Student: The target is a bacterial pyridoxamine 5'-phosphate oxidase N-terminal domain-containing protein.

Target sequence: MADIPAGFLDLLTQKKAFASLATIQPDGSPQVTPVWFDYTNGVIRVNTAKGRVKARNLSKGAKVALSIMDPDNAYRYIQIRGTVTNETVDGADAHIDSLAKKYIGQDTYPWRGPNETRVMYEITPSATHTMG

Starting antibody Fv: VH: QVQLQQSGPRLVRPSQTLSLTCAISGDSVTKSSIYWSWIRQSPSRGLEWLGRTKYSDTRFDDYAVSVKSRITVNPDTSRNQFTLQLNSVTPEDTALYYCARTPSTKKKKGLAFDYWGQGTLVTVSS VL: QSALTQPASVSGSPGQSITISCTGTSSDDDDESLYSWYQQHPDKAPKVLLYERMEQPSGVSSRFSGSKSGNTASLTISGLQAEDQADYHCSSLSILIHWVFGGGTKLTVL

Backbone model:
């Protein structure tokens, strides 16, 4: 478990930074996509729907990486390597609503489909690298 | 009924700052759930979203990447209006400028622009 | 480089149904874009016709309907009327808080 350097916590807790989340597909090839996230109790939380490529790649134990760039300074970022340590549907609807409030100021997540199941993933950091 | 009334100059010289105002009636710029946007339209680019603001204890401002270094959108609570400032303009900024509202969302209404101002044609020329 | 492609023009006769397409650049199952449609008559501001998930705002005729398949959103206008002659714009919003508009479609009612 790695701590986030204090000088870069603002990218996780204060700024509306997006994370570029890298996952490994079954064939070993990478996928990288932008995601919303939050950081609480030492873990990074992301949210997606069942059946998405991200969801299939984020099983418990999966190795992942994130790049979080300062939205106000392209030369400032933190890389985080970590492991998916929890996946749950419990509270996932409330979690995606809280992310909508963080990123778009909406009380509820507007992109929901009618038969969609949201899943929350907890990623525990193992290593960090910073620039800026 | 929500109405958005625009004002501002029709001609701006290159390198100057374009400033436009959107006055709101039938709603309030201080509603914490409402976004206020600027969008422009030109024959070469069509409709182009520029940026938005939401009034709250913590402001939520979002700007299009293409203009992010030059744009500011500000609420003016004393006059119930919001403004666009676009710095360092060039002739490529010539367009019909609109202000627009995104309503407080329930899952059925989303982030669309439901009320628009009348439009202000701004020419950037020497 | 707009990420949304619309036909430049379409035409139809009164009473017919027409469909205007709006195609994005990605068709994978990670597409979480919100789509909306706007009608614009000459010298007028755009007017919203369809919100995200293709729902219809109050005061908009039920003749306007929408659908999405993959990276293509579609606006269908049934029972075409002379007043439908206008420009039609699609837009999408990604999770990166970036609205993209299509190039617009001019509808001619013959």
């Amino acid at each position: 478990m790695a701590d986030i350097p204090a000088g870069f916590l603002d990218l996780l807790t204060q700024k509306k930074a997006f994370a570029s989340l890298a996952t490994i597909q079954p064939d070993g090839s990478p996928q990288v996509t932008p995601v919303w996230f939050d950081y609480t109790n030492g873990v990074i939380r992301v949210n997606t729907a069942k059946g998405r490529v991200k969801a299939r790649n984020l099983s418990k134990g999966a190795k992942v990486a994130l790049s979080i760039m300062d939205p106000d300074n392209a030369y400032r970022y933190i890389q985080i390597r970590g492991t998916v340590t929890n996946e749950t549907v419990d509270g996932a609807d409330a979690h995606i609503d809280s992310l909508a409030k963080k990123y778009i100021g909406q009380d509820t997540y507007p992109w929901r489909g009618p038969n969609e199941t949201r899943v929350m993933y907890e990623i525990t950091p193992s290593a960090t690298h910073t620039m800026g | 009924q929500v109405q958005l009334q625009q004002s501002g100059p029709r001609l701006v010289r290159p390198s100057q700052t374009l400033s436009l105002t959107c006055a709101i009636s039938g709603d309030s710029v201080t509603k914490s759930s409402i976004y206020w946007s600027w969008i422009r339209q030109s024959p070469s680019r069509g409709l182009e979203w520029l940026g938005r603001t939401k009034y709250s204890d913590t402001r939520f401002d979002d700007y299009a990447v293409s203009v992010k270094s030059r744009i500011t959108v500000n609420p003016d609570t004393s006059r119930n209006q919001f403004t666009l400032q676009l710095n360092s303009v060039t002739p490529e900024d010539t367009a019909l400028y609109y202000c627009a509202r995104t309503p407080s969302t329930k899952k059925k209404k989303g982030l669309a622009f439901d009320y628009w101002g009348q439009g202000t044609l701004v020419t950037v020329s020497s | 480089q707009s990420a949304l492609t619309q036909p430049a023009s379409v035409s139809g006769s009164p009473g017919q149904s027409i469909t205007i397409s709006c195609t994005g650049t990605s068709s994978d199952d990670d597409d979480e874009s919100l789509y909306s449609w706007y009608q614009q008559h000459p010298d007028k501001a755009p007017k919203v016709l369809l919100y995200e998930r293709m729902e219809q705002p109050s005061g908009v005729s039920s003749r306007f309907s929408g659908s999405k398949s993959g990276n293509t959103a579609s606006l269908t206008i049934s029972g075409l009327q002379a007043e439908d002659q206008a420009d039609y714009h699609c837009s999408s919003l990604s999770i990166l808080i970036h609205w993209v508009f299509g190039g617009g479609t001019k509808l001619t009612v013959l």

Tutor: All structures and outcomes here are computed predictions, plausible but unverified by experiment.

Student: Numbering each chain sequentially, the first round puts valine in place of heavy-chain Phe60, glutamine in place of heavy-chain Thr105 and leucine in place of light-chain Ile95. The phenylalanine touches target Lys16 and Gly105, the threonine Gln106, and the isoleucine Trp36. Do we lose affinity?

Tutor: Yes, predicted affinity falls, so the starting design remains our reference. No reliable pose emerges, and no single change can be blamed.

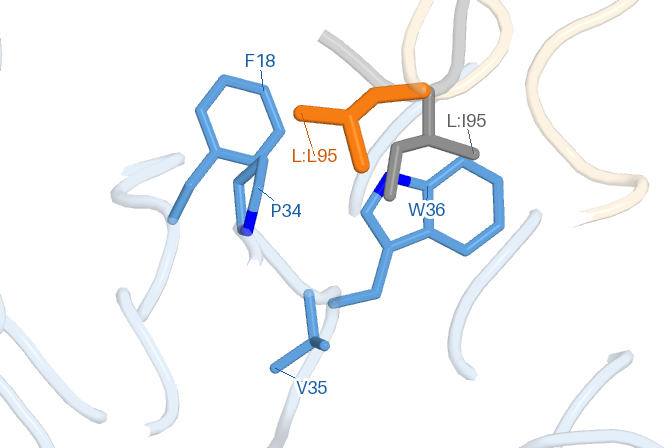
Leucine in place of light-chain Ile95 near target Trp36, with the old side chain gray, the new orange and the target blue. These views use one predicted model apiece and draw its polar contacts as dashes; the discussion ignores those that don't recur across predictions.

Student: Heavy-chain Arg52 only grazes target Ile104. What's the verdict on tyrosine in its place?

Tutor: Unfavorable: weaker predicted binding, and the reference stands. Without a trustworthy pose, the cause is unclear.

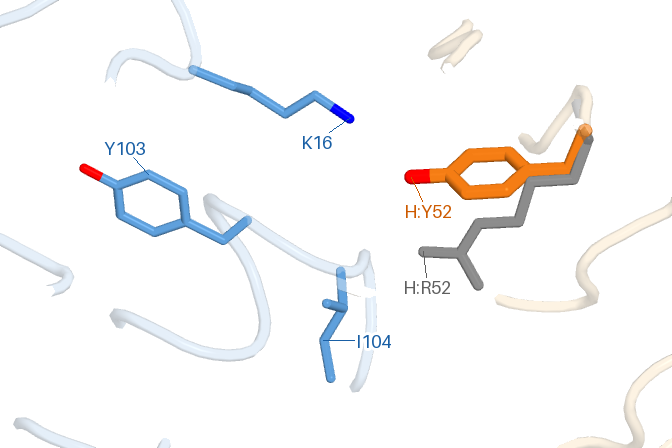
Tyrosine in place of heavy-chain Arg52, overlaid on the earlier pose near target Lys16, Tyr103 and Ile104.

Student: Take tyrosine in place of heavy-chain Leu111, glycine in place of light-chain Arg53 and phenylalanine in place of light-chain Leu93. The originals contact target Gln106, Arg112 and Trp111, respectively. How would that fare?

Tutor: Likely worse than the reference, which stays. The pose is uncertain, and the three effects cannot be separated.

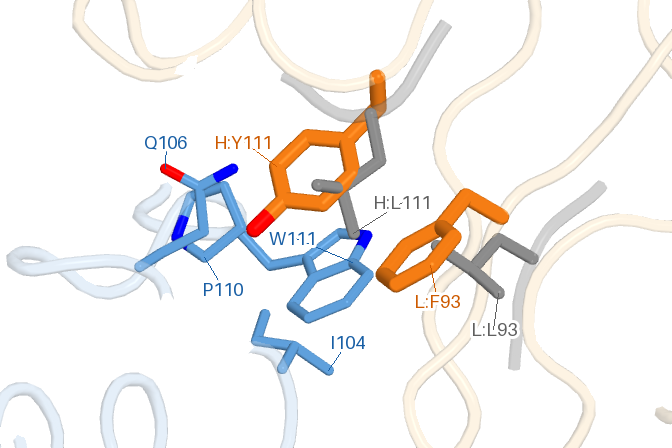
Tyrosine in place of heavy-chain Leu111 and phenylalanine in place of light-chain Leu93, near target Gln106 and Trp111.

Student: Light-chain Leu96 rests against target Phe18 and Pro34. With phenylalanine in its place, do we lose affinity?

Tutor: No, we are predicted to gain it, and this becomes the reference. The ring keeps both contacts and reaches target Val35. Fuller coverage of this hydrophobic patch probably outweighs the heavy-chain contacts lost at target Ile104 and Pro71.

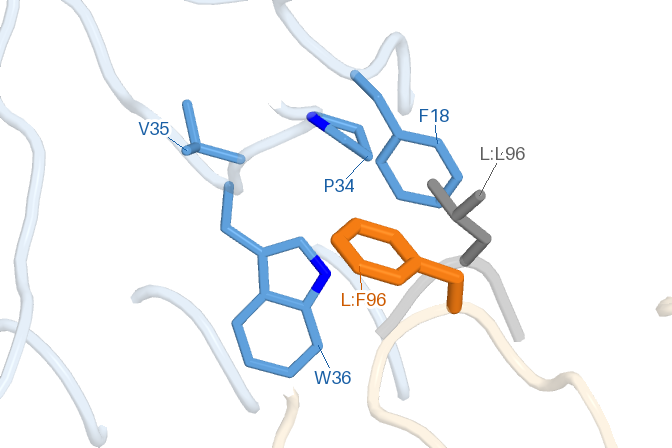
Phenylalanine in place of light-chain Leu96, near target Phe18, Pro34 and Val35.

Student: Heavy-chain Phe60 now lies against target Lys16, Tyr103, Ile104 and Gly105. What's the verdict on isoleucine in its place?

Tutor: Unfavorable: binding is modelled as weaker, so phenylalanine stays. There is no dependable pose, but a smaller, branched side chain may fail to span that surface.

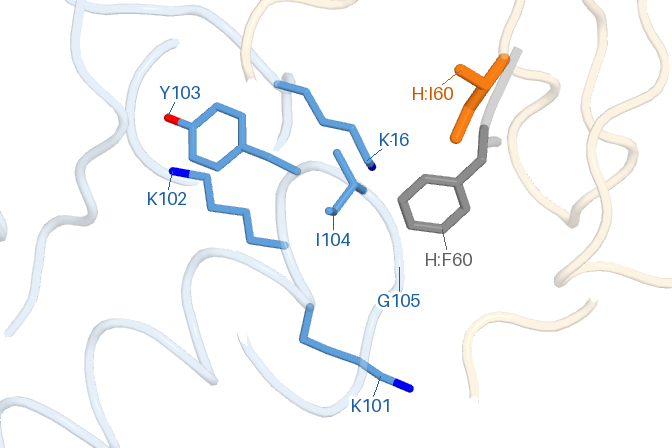
Isoleucine in place of heavy-chain Phe60, near target Lys16 and Lys101 through Gly105.

Student: Light-chain Ser94 skims target Trp111, while light-chain Phe96 covers target Phe18, Pro34 and Val35. How would glycine in place of Ser94 and isoleucine in place of Phe96 fare?

Tutor: Likely worse than the reference, so neither is kept. Glycine still skims Trp111, but isoleucine falls short of Val35, suggesting that the ring's reach matters.

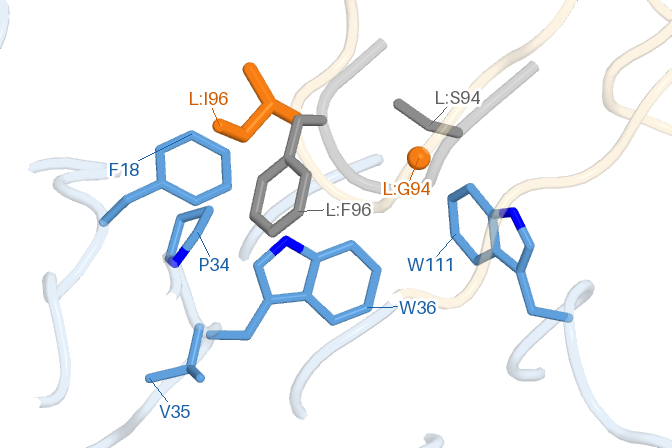
Glycine and isoleucine in place of light-chain Ser94 and Phe96, near target Phe18, Val35 and Trp111.

Student: With only glycine in place of light-chain Ser94, at the edge of target Trp111, do we lose affinity?

Tutor: No, predicted affinity is about the same, and the reference is unchanged. The contact remains marginal. This points to the isoleucine as the previous round's problem.

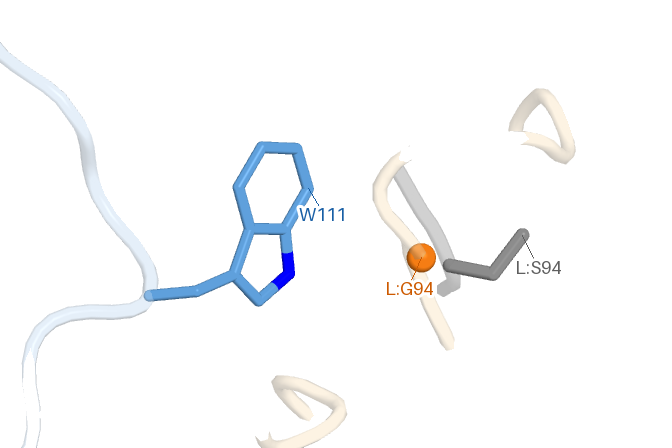
Glycine in place of light-chain Ser94, near target Trp111.

Student: Heavy-chain Tyr35 hydrogen-bonds to target Ile104's backbone, light-chain Tyr35 has no steady contact, and light-chain Ile95 touches target Trp36, Tyr109 and Trp111. What's the verdict on phenylalanine in place of both tyrosines and proline in place of Ile95?

Tutor: Favorable: much stronger predicted binding, and a new reference. Heavy-chain Phe35 meets target Gly105, light-chain Phe35 still lacks a steady partner, and proline sits against both tryptophans. Heavy-chain Arg52 now bonds to Ile104's backbone, while heavy-chain Asp61 and Lys68 gain hydrogen bonds to target Lys16 and Pro71. Proline may stiffen its loop usefully, but no change can be credited alone.

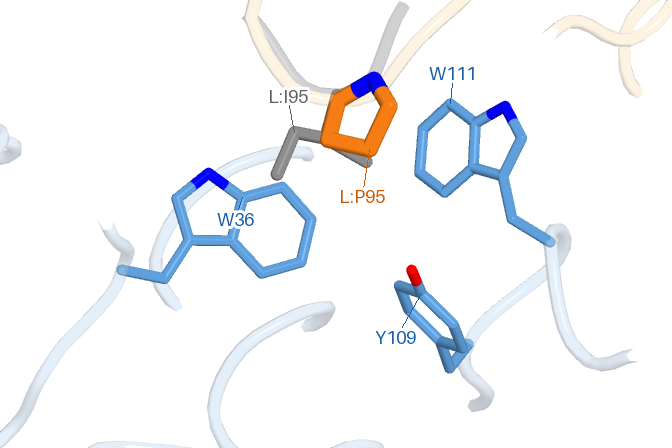
Proline in place of light-chain Ile95, near target Trp36, Tyr109 and Trp111.

Student: Light-chain His98 makes no lasting target contact. How would leucine in its place fare?

Tutor: Likely better than the reference, which it replaces. Leucine settles against target Ile104, whose nonpolar side chain probably suits it better than histidine. Heavy-chain Asp62 also gains a salt bridge to target Lys16.

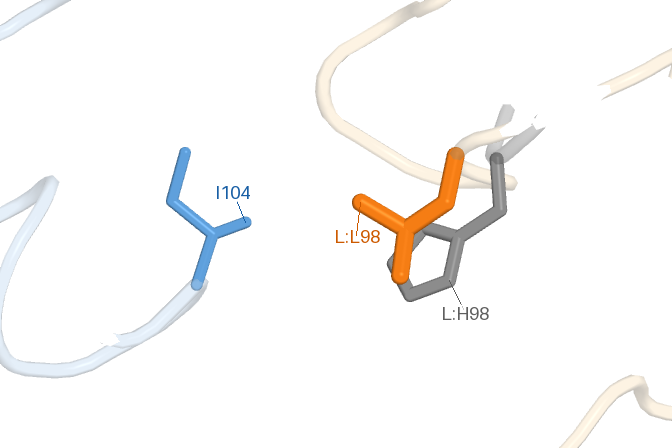
Leucine in place of light-chain His98, near target Ile104.

Student: Heavy-chain Phe60 now spans target Lys16 and Lys102 through Gly105, while light-chain Ser33 brushes target Trp111. With leucine in place of Phe60 and valine in place of Ser33, do we lose affinity?

Tutor: Yes, computed affinity falls, and both are dropped. Valine still only brushes Trp111, and leucine scarcely reaches Gly105. Losing the broad ring is the likelier cause, since every round replacing it has fared worse.

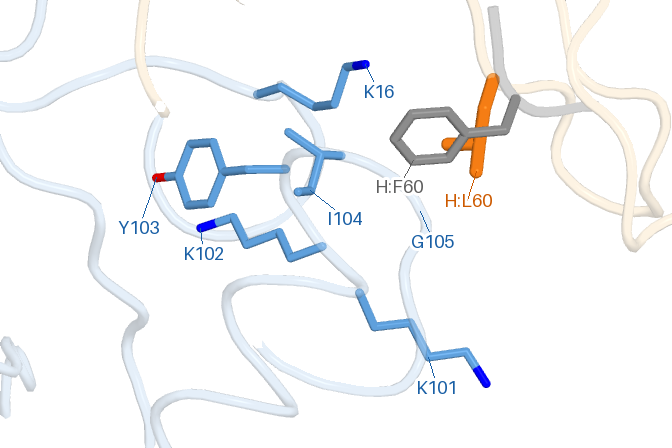
Leucine in place of heavy-chain Phe60, near target Lys16 and Lys101 through Gly105.

Student: Light-chain Leu93 leans on target Trp111 and bonds to it through the backbone, while light-chain Ser94 hardly meets it. What's the verdict on phenylalanine in place of Leu93 and glycine in place of Ser94?

Tutor: Favorable: stronger predicted binding, so both join the reference. Phenylalanine keeps the Trp111 contacts and adds target Ile104. Glycine alone was neutral earlier, so bridging these hydrophobic residues probably explains the gain. In the third round, the accompanying changes or earlier background may have masked that benefit.

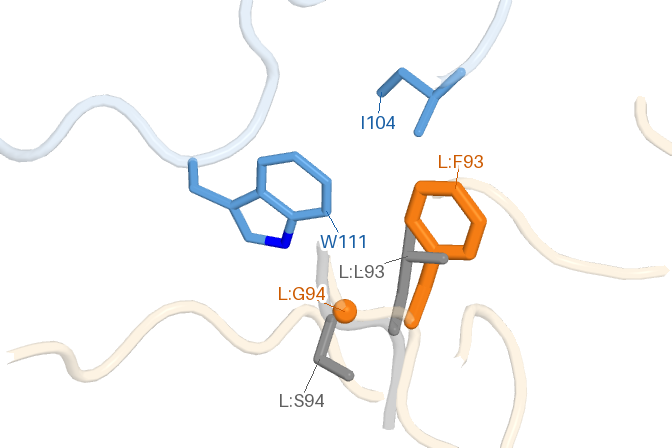
Phenylalanine and glycine in place of light-chain Leu93 and Ser94, near target Ile104 and Trp111.

Student: How would proline fare in place of light-chain Phe93, that bridge between target Ile104 and Trp111?

Tutor: Likely worse than the reference, so phenylalanine remains. The backbone hydrogen bond survives, but packing against both residues disappears, which suggests the ring itself contributes.

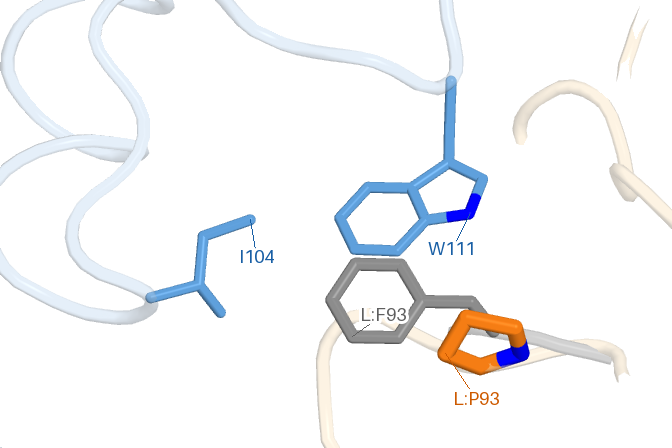
Proline in place of light-chain Phe93, near target Ile104 and Trp111.

Student: Heavy-chain Arg52 hydrogen-bonds to target Ile104's backbone. With alanine in its place, do we lose affinity?

Tutor: Yes, predicted affinity falls sharply, and we keep arginine. Alanine makes no steady contact, and heavy-chain Asp62 loses its salt bridge to target Lys16. Some light-chain packing on target Pro110 and Trp111 also goes, so arginine may help seat the whole antibody.

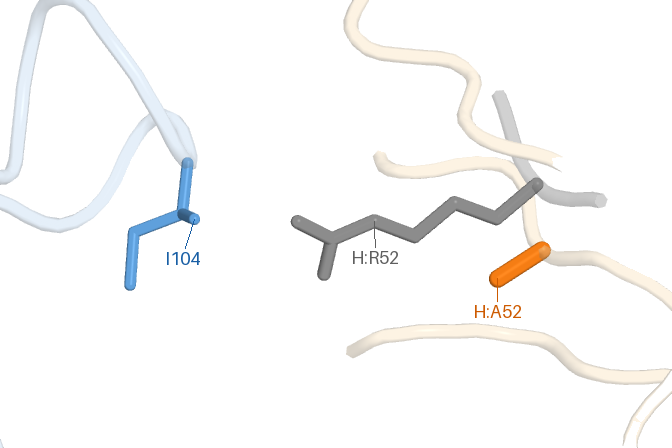
Alanine in place of heavy-chain Arg52, near target Ile104.

Student: Light-chain Asp30 forms salt bridges with the target's own Arg52 and Lys54. What's the verdict on serine in its place?

Tutor: Indifferent: no real change is predicted, and the reference holds. Serine only grazes target Arg52. Perhaps light-chain Asp29 and Glu32 already satisfy this basic patch.

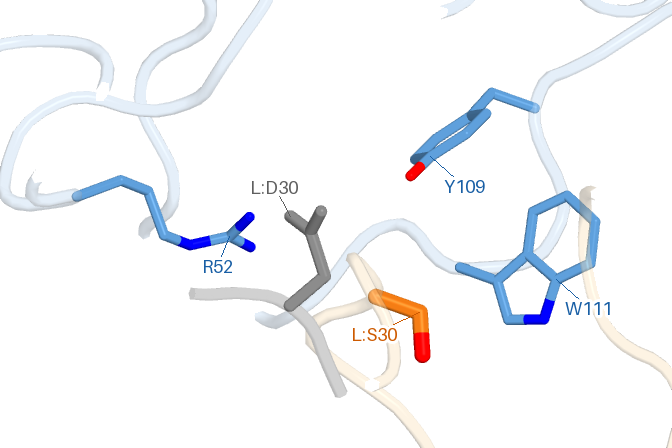
Serine in place of light-chain Asp30, with the old binder overlaid on the new pose near target Arg52, Tyr109 and Trp111.

Student: Light-chain Pro95 contacts target Trp36 and Trp111, light-chain Phe96 covers target Phe18 and Pro34 through Trp36, and light-chain Leu98 now just skims target Ile104. How would methionine, leucine and proline in their respective places fare?

Tutor: Likely far worse than the reference, so none is kept. Methionine preserves the old contacts, but leucine misses Val35 and Trp36, and the new proline has no steady contact. Thinner packing and an altered loop shape may both contribute, though their shares are unknown.

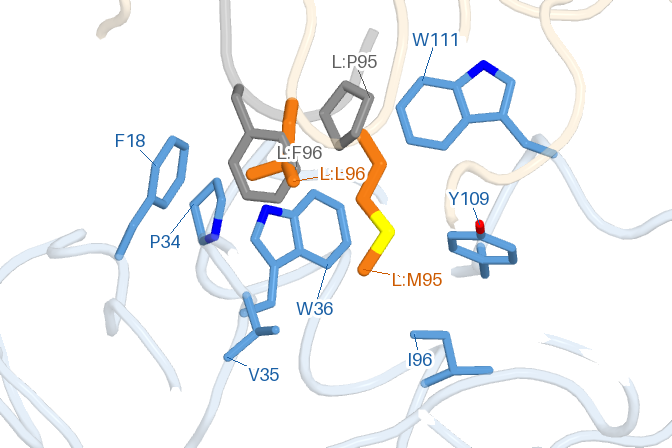
Methionine and leucine in place of light-chain Pro95 and Phe96, near target Phe18, Val35, Trp36 and Trp111.

Student: Which design is best overall?

Tutor: The eleventh round's, predicted to bind far better than the start. It carries heavy-chain Phe35 and light-chain Phe35, Phe93, Gly94, Pro95, Phe96 and Leu98.

Its sequence: VH: QVQLQQSGPRLVRPSQTLSLTCAISGDSVTKSSIFWSWIRQSPSRGLEWLGRTKYSDTRFDDYAVSVKSRITVNPDTSRNQFTLQLNSVTPEDTALYYCARTPSTKKKKGLAFDYWGQGTLVTVSS VL: QSALTQPASVSGSPGQSITISCTGTSSDDDDESLFSWYQQHPDKAPKVLLYERMEQPSGVSSRFSGSKSGNTASLTISGLQAEDQADYHCSSFGPFILWVFGGGTKLTVL

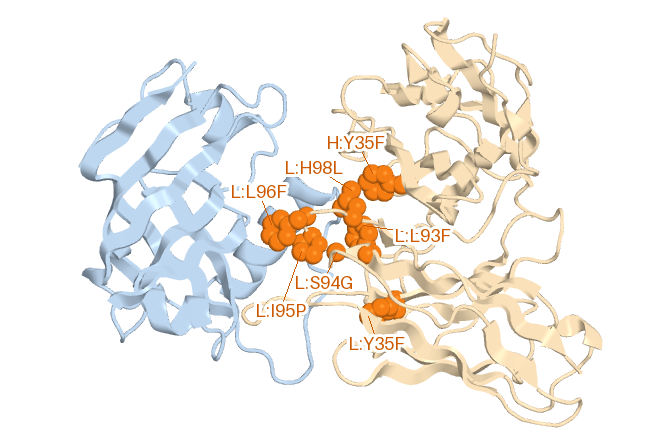
The final complex, with the target pale blue, the binder pale orange and side chains that differ from the start as orange spheres.

Student: What does this target want from a binder?

Tutor: The predictions favor broad aromatic contacts: light-chain Phe96 over target Phe18 and Pro34 through Trp36, light-chain Phe93 between target Ile104 and Trp111, and heavy-chain Phe60 across target Lys16 and Lys102 through Gly105. They also favor heavy-chain Arg52 as a long hydrogen-bond donor to target Ile104's backbone, and nonpolar light-chain Leu98 nearby. Light-chain Pro95 and the two Phe35 residues are supported only as a group.

Acidic light-chain residues face target Arg52 and Lys54, although light-chain Asp30 appears dispensable, and light-chain position 94 accepts serine or glycine. The predictions argue against replacing heavy-chain Arg52 or trading any of those three broad rings for a smaller aliphatic side chain.